Substitutions in a minibinder against a MEKHLA domain-containing protein

The starting design was a helical minibinder of 69 residues, set against a MEKHLA domain-containing protein from Leifsonia shinshuensis. No binder was made or assayed, and all structures and outcomes are computed.

Target sequence: MQATAADEQFLSQLVSSYETFTGGRFPIDGHGAVPLGRALQEAPFGLFAHNADADPLFVFANNAAAAEFGYQPAEMIGMPSRLSAAPGIDQEERSRLFRALDEAGYFAGYQGRRVRKDGSVFWIADVTIWNIEDTGHRRIGQGALIRSFIDPLRRSGRSTYGAAQLAHSQVIPMAGV

Starting design: MKELTKEEREKLKEEFFKQAREIMEKAPKEESEDEIMEKIMKLISSNKDYSPYLIEFLQEYLEEIREKR

In silico complex, binder last:
């Protein structure tokens, strides 16, 4: 569970790979006074990364993402990333994601069902997924930047999705501007 | 930065609310909330140029119908 936390070099490669593949700037306020790891940990968007193992393990989870999934960030380190995915995956959406990652190195606008620590289901949306490469262009992992967390309205006669939204103040749907 | 005008955004929002409402109204009784939400998310994904706006509108829609009318 504790073997594989991302170091600052990995996080630098996460950021540079994002910019290389997407052609855009990584969306953090670049203040040189704060170490990169802290800036990413405290960013207002969700951020995950996993390694390139055959059964990938999370190596980074920032505060916003971990809170929405119902974990402390440290709990997610070393966890297989497949455990956060809900069953019943849309096969066509999965195929499009894999093609984009293979052909372009990234996919923007991903959305999907995810499972919290307590087993409840919610949605992530406006997600950019990209391959993380080292300086030799070998894939060392994969990153996900999550701009929206959506907990659907329950049809029990009263809305309950407000109660299922942990860290509401930390989740900001991102719009252009 | 180039964005939709206020009028264009409002029109897009109203069209999205109409379609989302129709999906929820026409959902079979046996359909789970997850299945209904999957249909709405597919509606959003078909408009990739406007997806960030539609996601914001969806969250606004869900908030409006959450407790009271």

The binder's second and third helices lay across the target's strands and adjoining loops. Binder M37 and M41 rested on target W123, while I55, L58 and Q59 gathered around target I150. Binder D34 and K42 formed salt bridges with target R113 and D90, respectively. Throughout, substitutions and positions up to 69 belong to the binder, and higher numbers to the target.

Candidate 1 combined M41Q, K48E and E56Q. M41 had packed against target Q111, W123 and I150, K48 lay near R96, and E56 had no lasting contact. It scored far below the starting design. No reliable pose emerged; a polar amide may suit the largely nonpolar site of M41 poorly, but that substitution was not isolated.

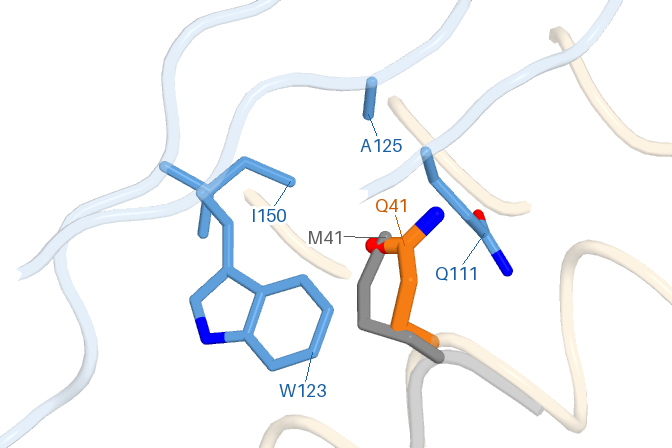
M41Q laid onto the earlier pose near target Q111, W123 and I150, with the old side chain gray, the new one orange and target residues blue. Dashes in these pictures mark polar contacts in a single prediction; the description keeps to bonds found in a majority of the models.

Candidate 2 changed the same three residues through M41N, K48V and E56W. Predicted affinity decreased sharply. The binder again could not be placed with confidence, and any of the three could have been responsible.

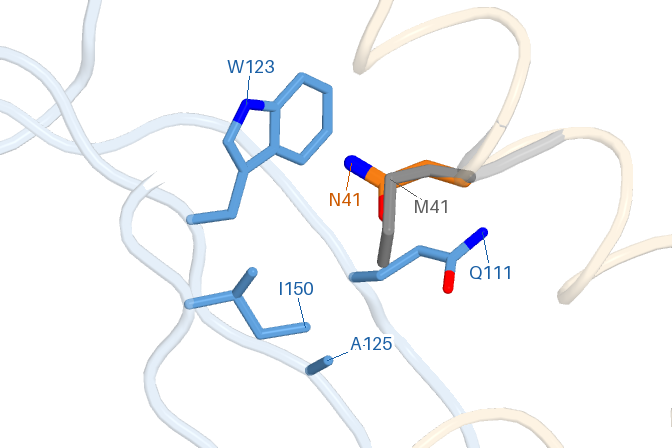
M41N laid onto the earlier pose near target Q111, W123 and I150.

Candidate 3 carried M24D, E38Y and R66H. M24 had no regular partner, E38 lay against target W123 near the like-charged D90, and R66 rested on L153. It was expected to be a much weaker binder, and there was no dependable pose to explain why.

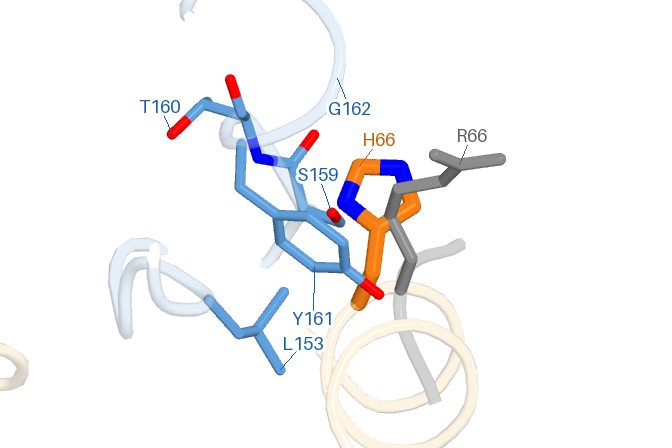
R66H laid onto the earlier pose near target L153, S159 and Y161.

Candidate 4 made the single substitution S45R, at a second-helix serine that only grazed target Q111. Predicted affinity increased greatly, and this became the running best. R45 formed salt bridges with D90 and E93 and hydrogen-bonded to Q111, despite the nearby R96. The pose shifted, bringing binder M24 and I36 onto L153. The longer side chain probably helped by reaching surface that serine could not, with a charge suited to the acidic pair.

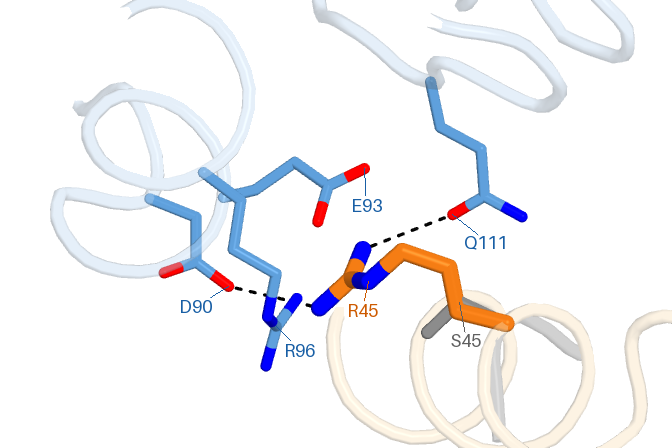
S45R with target D90, E93, R96 and Q111.

Candidate 5 introduced M37I, R45Q and K48Y. M37 had packed against target W123, P152 and L153, R45 held the acidic pair, and K48 brushed A108. It scored far below the running best. With no credible pose, the cost could not be divided between the lost salt bridges and the other changes.

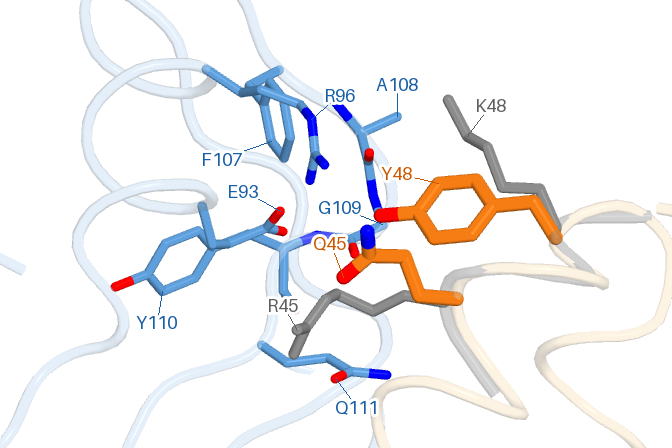
R45Q and K48Y laid onto the earlier pose near target E93, R96, A108 and Q111.

Candidate 6 combined P52R, Q59K and R69Q. P52 had skimmed target D126, Q59 packed on I150 and hydrogen-bonded to the F149 backbone, and R69 lightly touched R155. The set was predicted to improve binding, and all three were carried forward. In a shifted pose, R52 formed a salt bridge with D126, K59 stayed on I150, and Q69 hydrogen-bonded to the R154 backbone while resting on R155 and S156. A positive charge at an aspartate and a neutral amide at a basic loop were both plausible contributors.

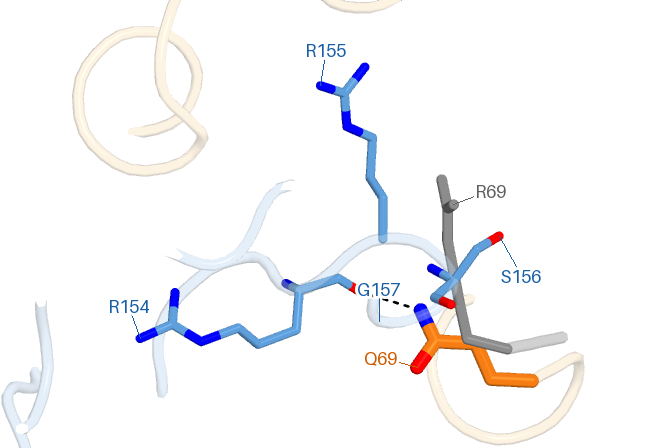
R69Q near target R154, R155 and S156, with the old binder laid onto the new pose.

Candidate 7 tested E56I alone, at a third-helix glutamate with no persistent target contact. It was predicted to impair binding severely, and no reliable pose was found. The contacts did not explain this. Since the glutamine and tryptophan variants had also fared badly, the glutamate may have mattered indirectly, through the binder's fold or charge.

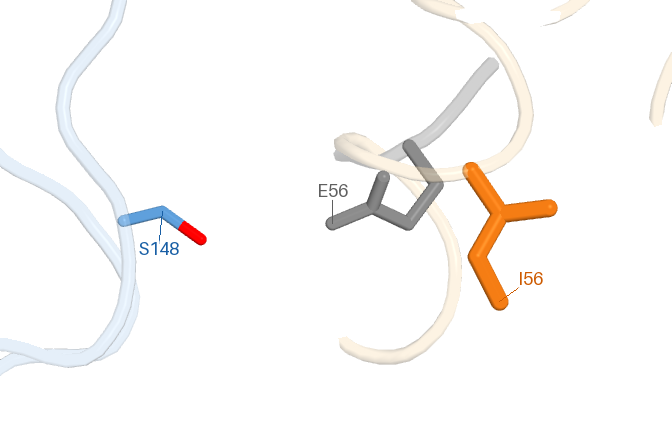
E56I laid onto the earlier pose near target S148.

Candidate 8 carried E33L, I44V and Q69H. E33 had lain along target L153, R154 and S159 and hydrogen-bonded to the R155 backbone, I44 grazed Q111, and Q69 held the R154 backbone. It was expected to be a weaker binder than the running best. L33 packed on P152 and L153, V44 still grazed Q111, and H69 lost contact as the pose shifted. The loss of hydrogen bonds to this loop was a likely cause.

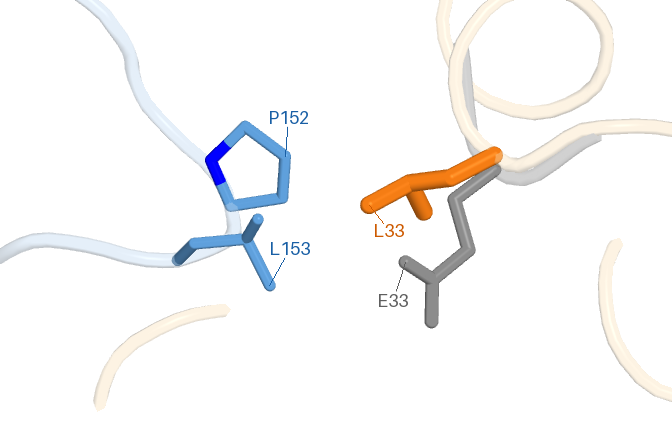
E33L near target P152 and L153, with the old binder laid onto the new pose.

Candidate 9 paired E33D, at the same loop contact, with D34E and M37A. D34 had bridged to target R113, and M37 covered W123 and L153. Predicted affinity decreased steeply. D33 gained a salt bridge with R155 and E34 kept the one with R113, but A37 scarcely reached the methionine's partners. Lost nonpolar packing was the most evident explanation, though it was not tested alone.

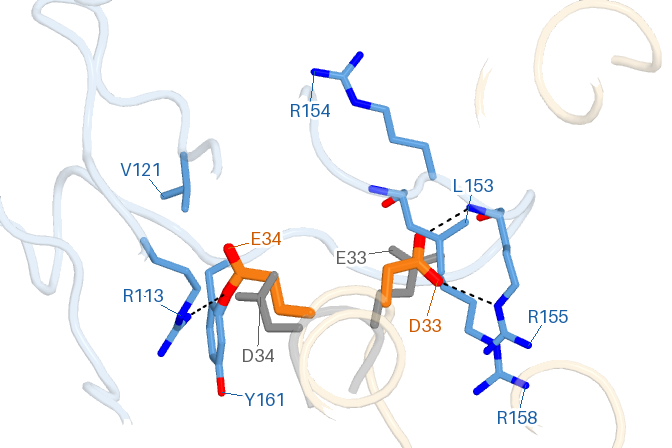
E33D and D34E with target R113, L153, R154 and R155.

Candidate 10 made E31R, E33P and D34E. E31 had only brushed target R155, while E33 held that residue's backbone and D34 paired with R113. It scored far below the running best. The binder adopted a different pose, with R31 out of contact, P33 just touching L153, and E34 against R113 and W123. Proline cannot make the glutamate's hydrogen bond, and an arginine may have been repelled by the basic loop.

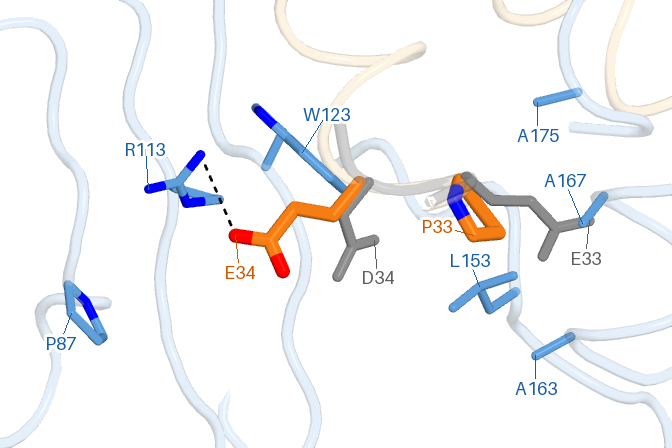
E33P and D34E near target R113, W123 and L153, with the old binder laid onto the new pose.

Candidate 11 combined I36N, I44L and R45L. I36 had rested on target L153, I44 was marginal at Q111, and R45 engaged D90, E93 and Q111. Together they were predicted to impair binding greatly. The pose was too uncertain to show which change mattered.

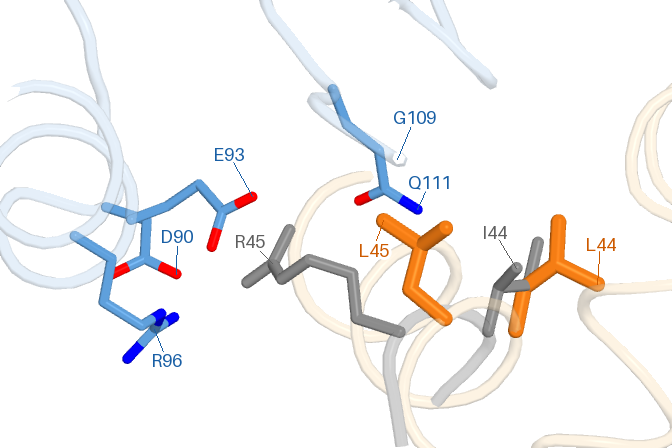
R45L and I44L laid onto the earlier pose near target D90, E93 and Q111.

Candidate 12 introduced I36S, M41H and Q69K, at residues that had touched target L153, the Q111 and W123 pair, and R154 to S156, respectively. It was expected to be a far weaker binder. H41 kept both partners, but S36 and K69 made no lasting contact, and binder M37 left L153 as the pose shifted. Thinner cover of that leucine and a lysine beside the basic loop may both have contributed.

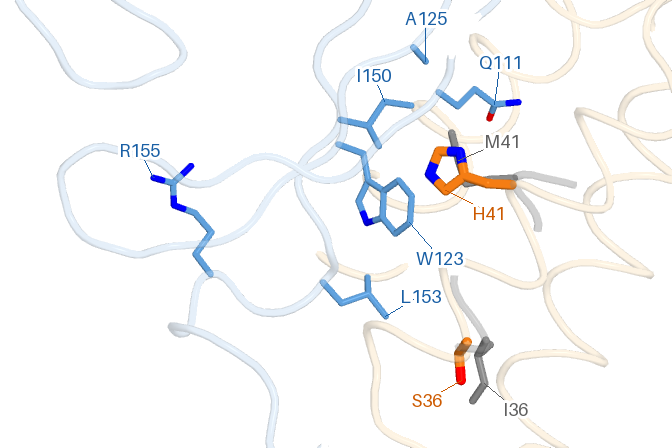
M41H and I36S with target Q111, W123, I150 and L153.

Candidate 13 carried E33D, R52S and K59L. E33 had held the target R155 backbone, R52 bridged to D126, and K59 lay on I150. Predicted affinity was essentially unchanged, and the running best was retained. With the pose shifted, D33 added a salt bridge with R155, S52 hydrogen-bonded to D126, and L59 still packed on I150. Positive charges at 52 and 59 appeared dispensable, although gains and losses may have cancelled.

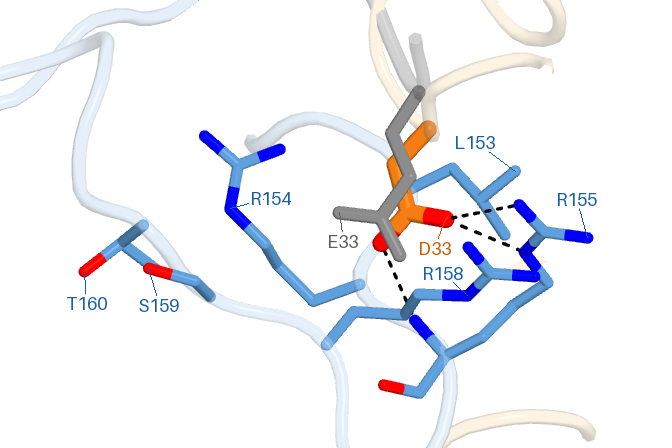
E33D with target L153, R154 and R155.

Candidate 14 combined E33D, again at the target R155 contact, with K48R and I55T. K48 had no stable partner, and I55 packed against A125 and D126. It scored above the running best and replaced it, with all three substitutions kept. The pose shifted, D33 bridged to R155, and T55 remained on D126. R48 packed on F107 and G109, hydrogen-bonded to the G109 backbone, and took over the E93 salt bridge from R45. These new contacts made R48 a plausible source of the gain, but it was not isolated.

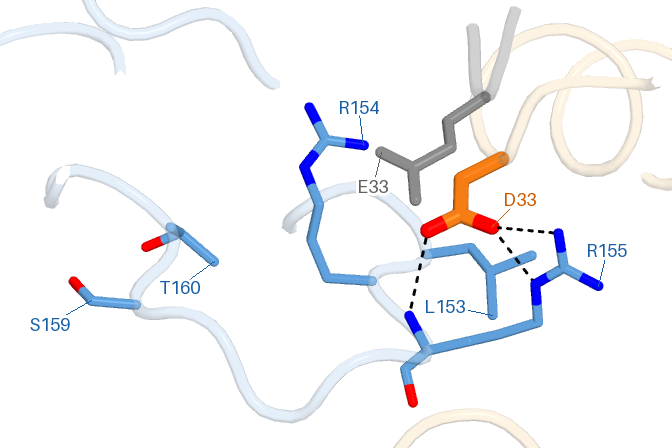
E33D with target L153, R154, R155 and S159.

Candidate 15 made R45I alone. The arginine still bridged to target D90, hydrogen-bonded to Q111, and packed on E93 and Q111. It scored about level with the running best and was not kept. I45 preserved the packing without the polar bonds, and binder E38 gained a salt bridge with R113. With R48 now engaging E93, bulk at 45 may have mattered more than charge.

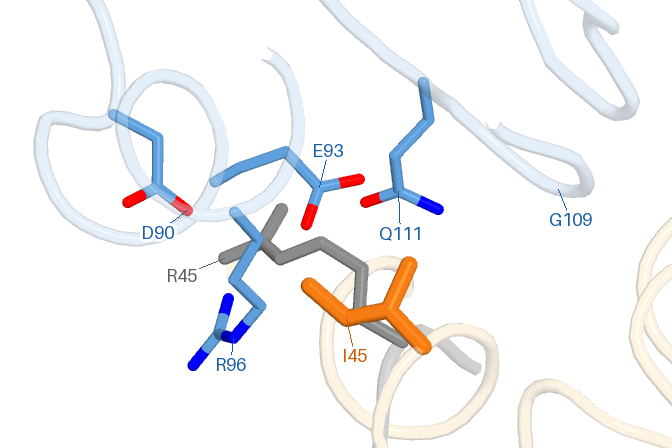
R45I near target D90, E93 and Q111, with the old binder laid onto the new pose.

Candidate 16 introduced M24E, I36R and Q69E. M24 had packed on target L153 and R155, I36 on L153, and Q69 hydrogen-bonded to the R154 and S156 backbone. Predicted affinity decreased. E24 formed a salt bridge with R155, but binder D33 lost its own, R36 sat near the like-charged R158, and E69 only grazed R155. The added charges apparently did not repay the lost packing and hydrogen bonds.

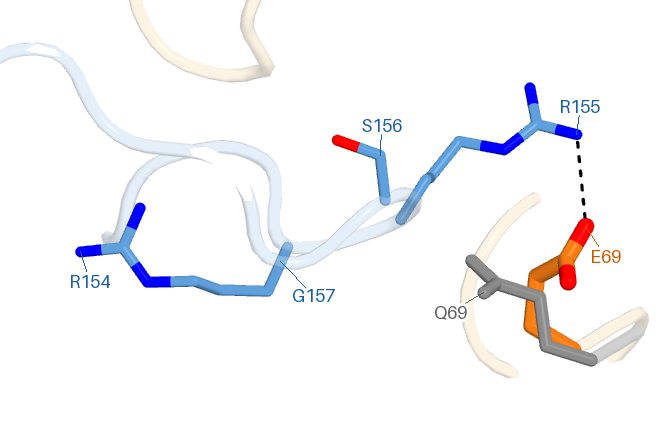
Q69E with target R154, R155 and S156.

Candidate 17 tested M24V alone, at the first-helix methionine lying on target L153 and R155. It was expected to bind about as well as the running best, which was retained. V24 hardly touched R155 and no longer reached L153, suggesting that the methionine's packing added little.

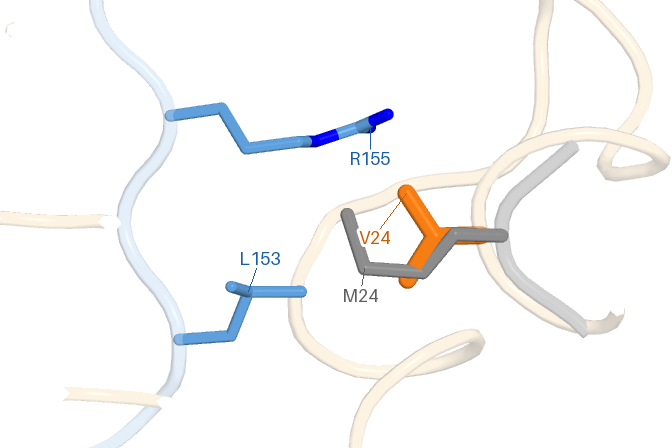
M24V with target L153 and R155.

The best design overall was candidate 14, carrying E33D, S45R, K48R, P52R, I55T, Q59K and R69Q. It scored far above the starting design, and its interface was predicted with confidence.

Final design: MKELTKEEREKLKEEFFKQAREIMEKAPKEESDDEIMEKIMKLIRSNRDYSRYLTEFLKEYLEEIREKQ

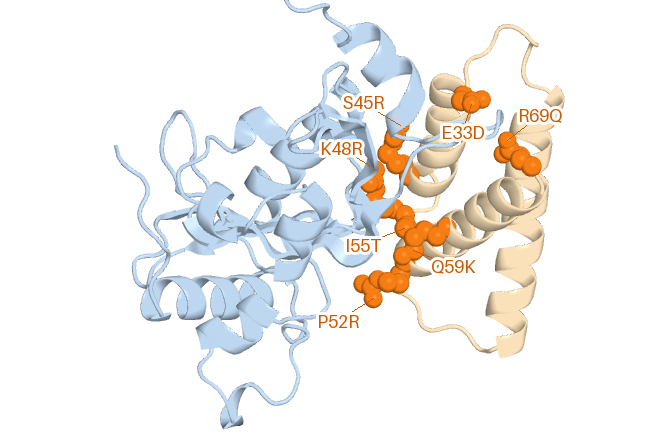
The final complex, with the target pale blue, the binder pale orange and side chains that differ from the start as orange spheres.

For this target, the predictions favored nonpolar cover of W123 and L153, supplied by binder M37, M41 and I36, with L62 and I65 also on the leucine. Position 45 needed more than a serine against target E93 and Q111: arginine gave the only isolated gain, and isoleucine served as well once R48 was present. The best design also placed arginine at 48 by target E93 and G109, and arginine at 52 by D126. Along the target's basic R154 and R155 loop, the predictions favored an acidic residue at 33 and a neutral glutamine at 69, both bonding to the backbone. Positions 24, 52 and 59 appeared more tolerant.

The predictions argued against small or polar replacements at 36, 37 and 41, loss of the acid at 33, lengthening D34, and replacing Q69 with a charged residue or histidine, although all of this evidence came from combined substitutions. They also favored keeping E56, whose replacement alone by isoleucine was very costly even though it made no steady contact with the target.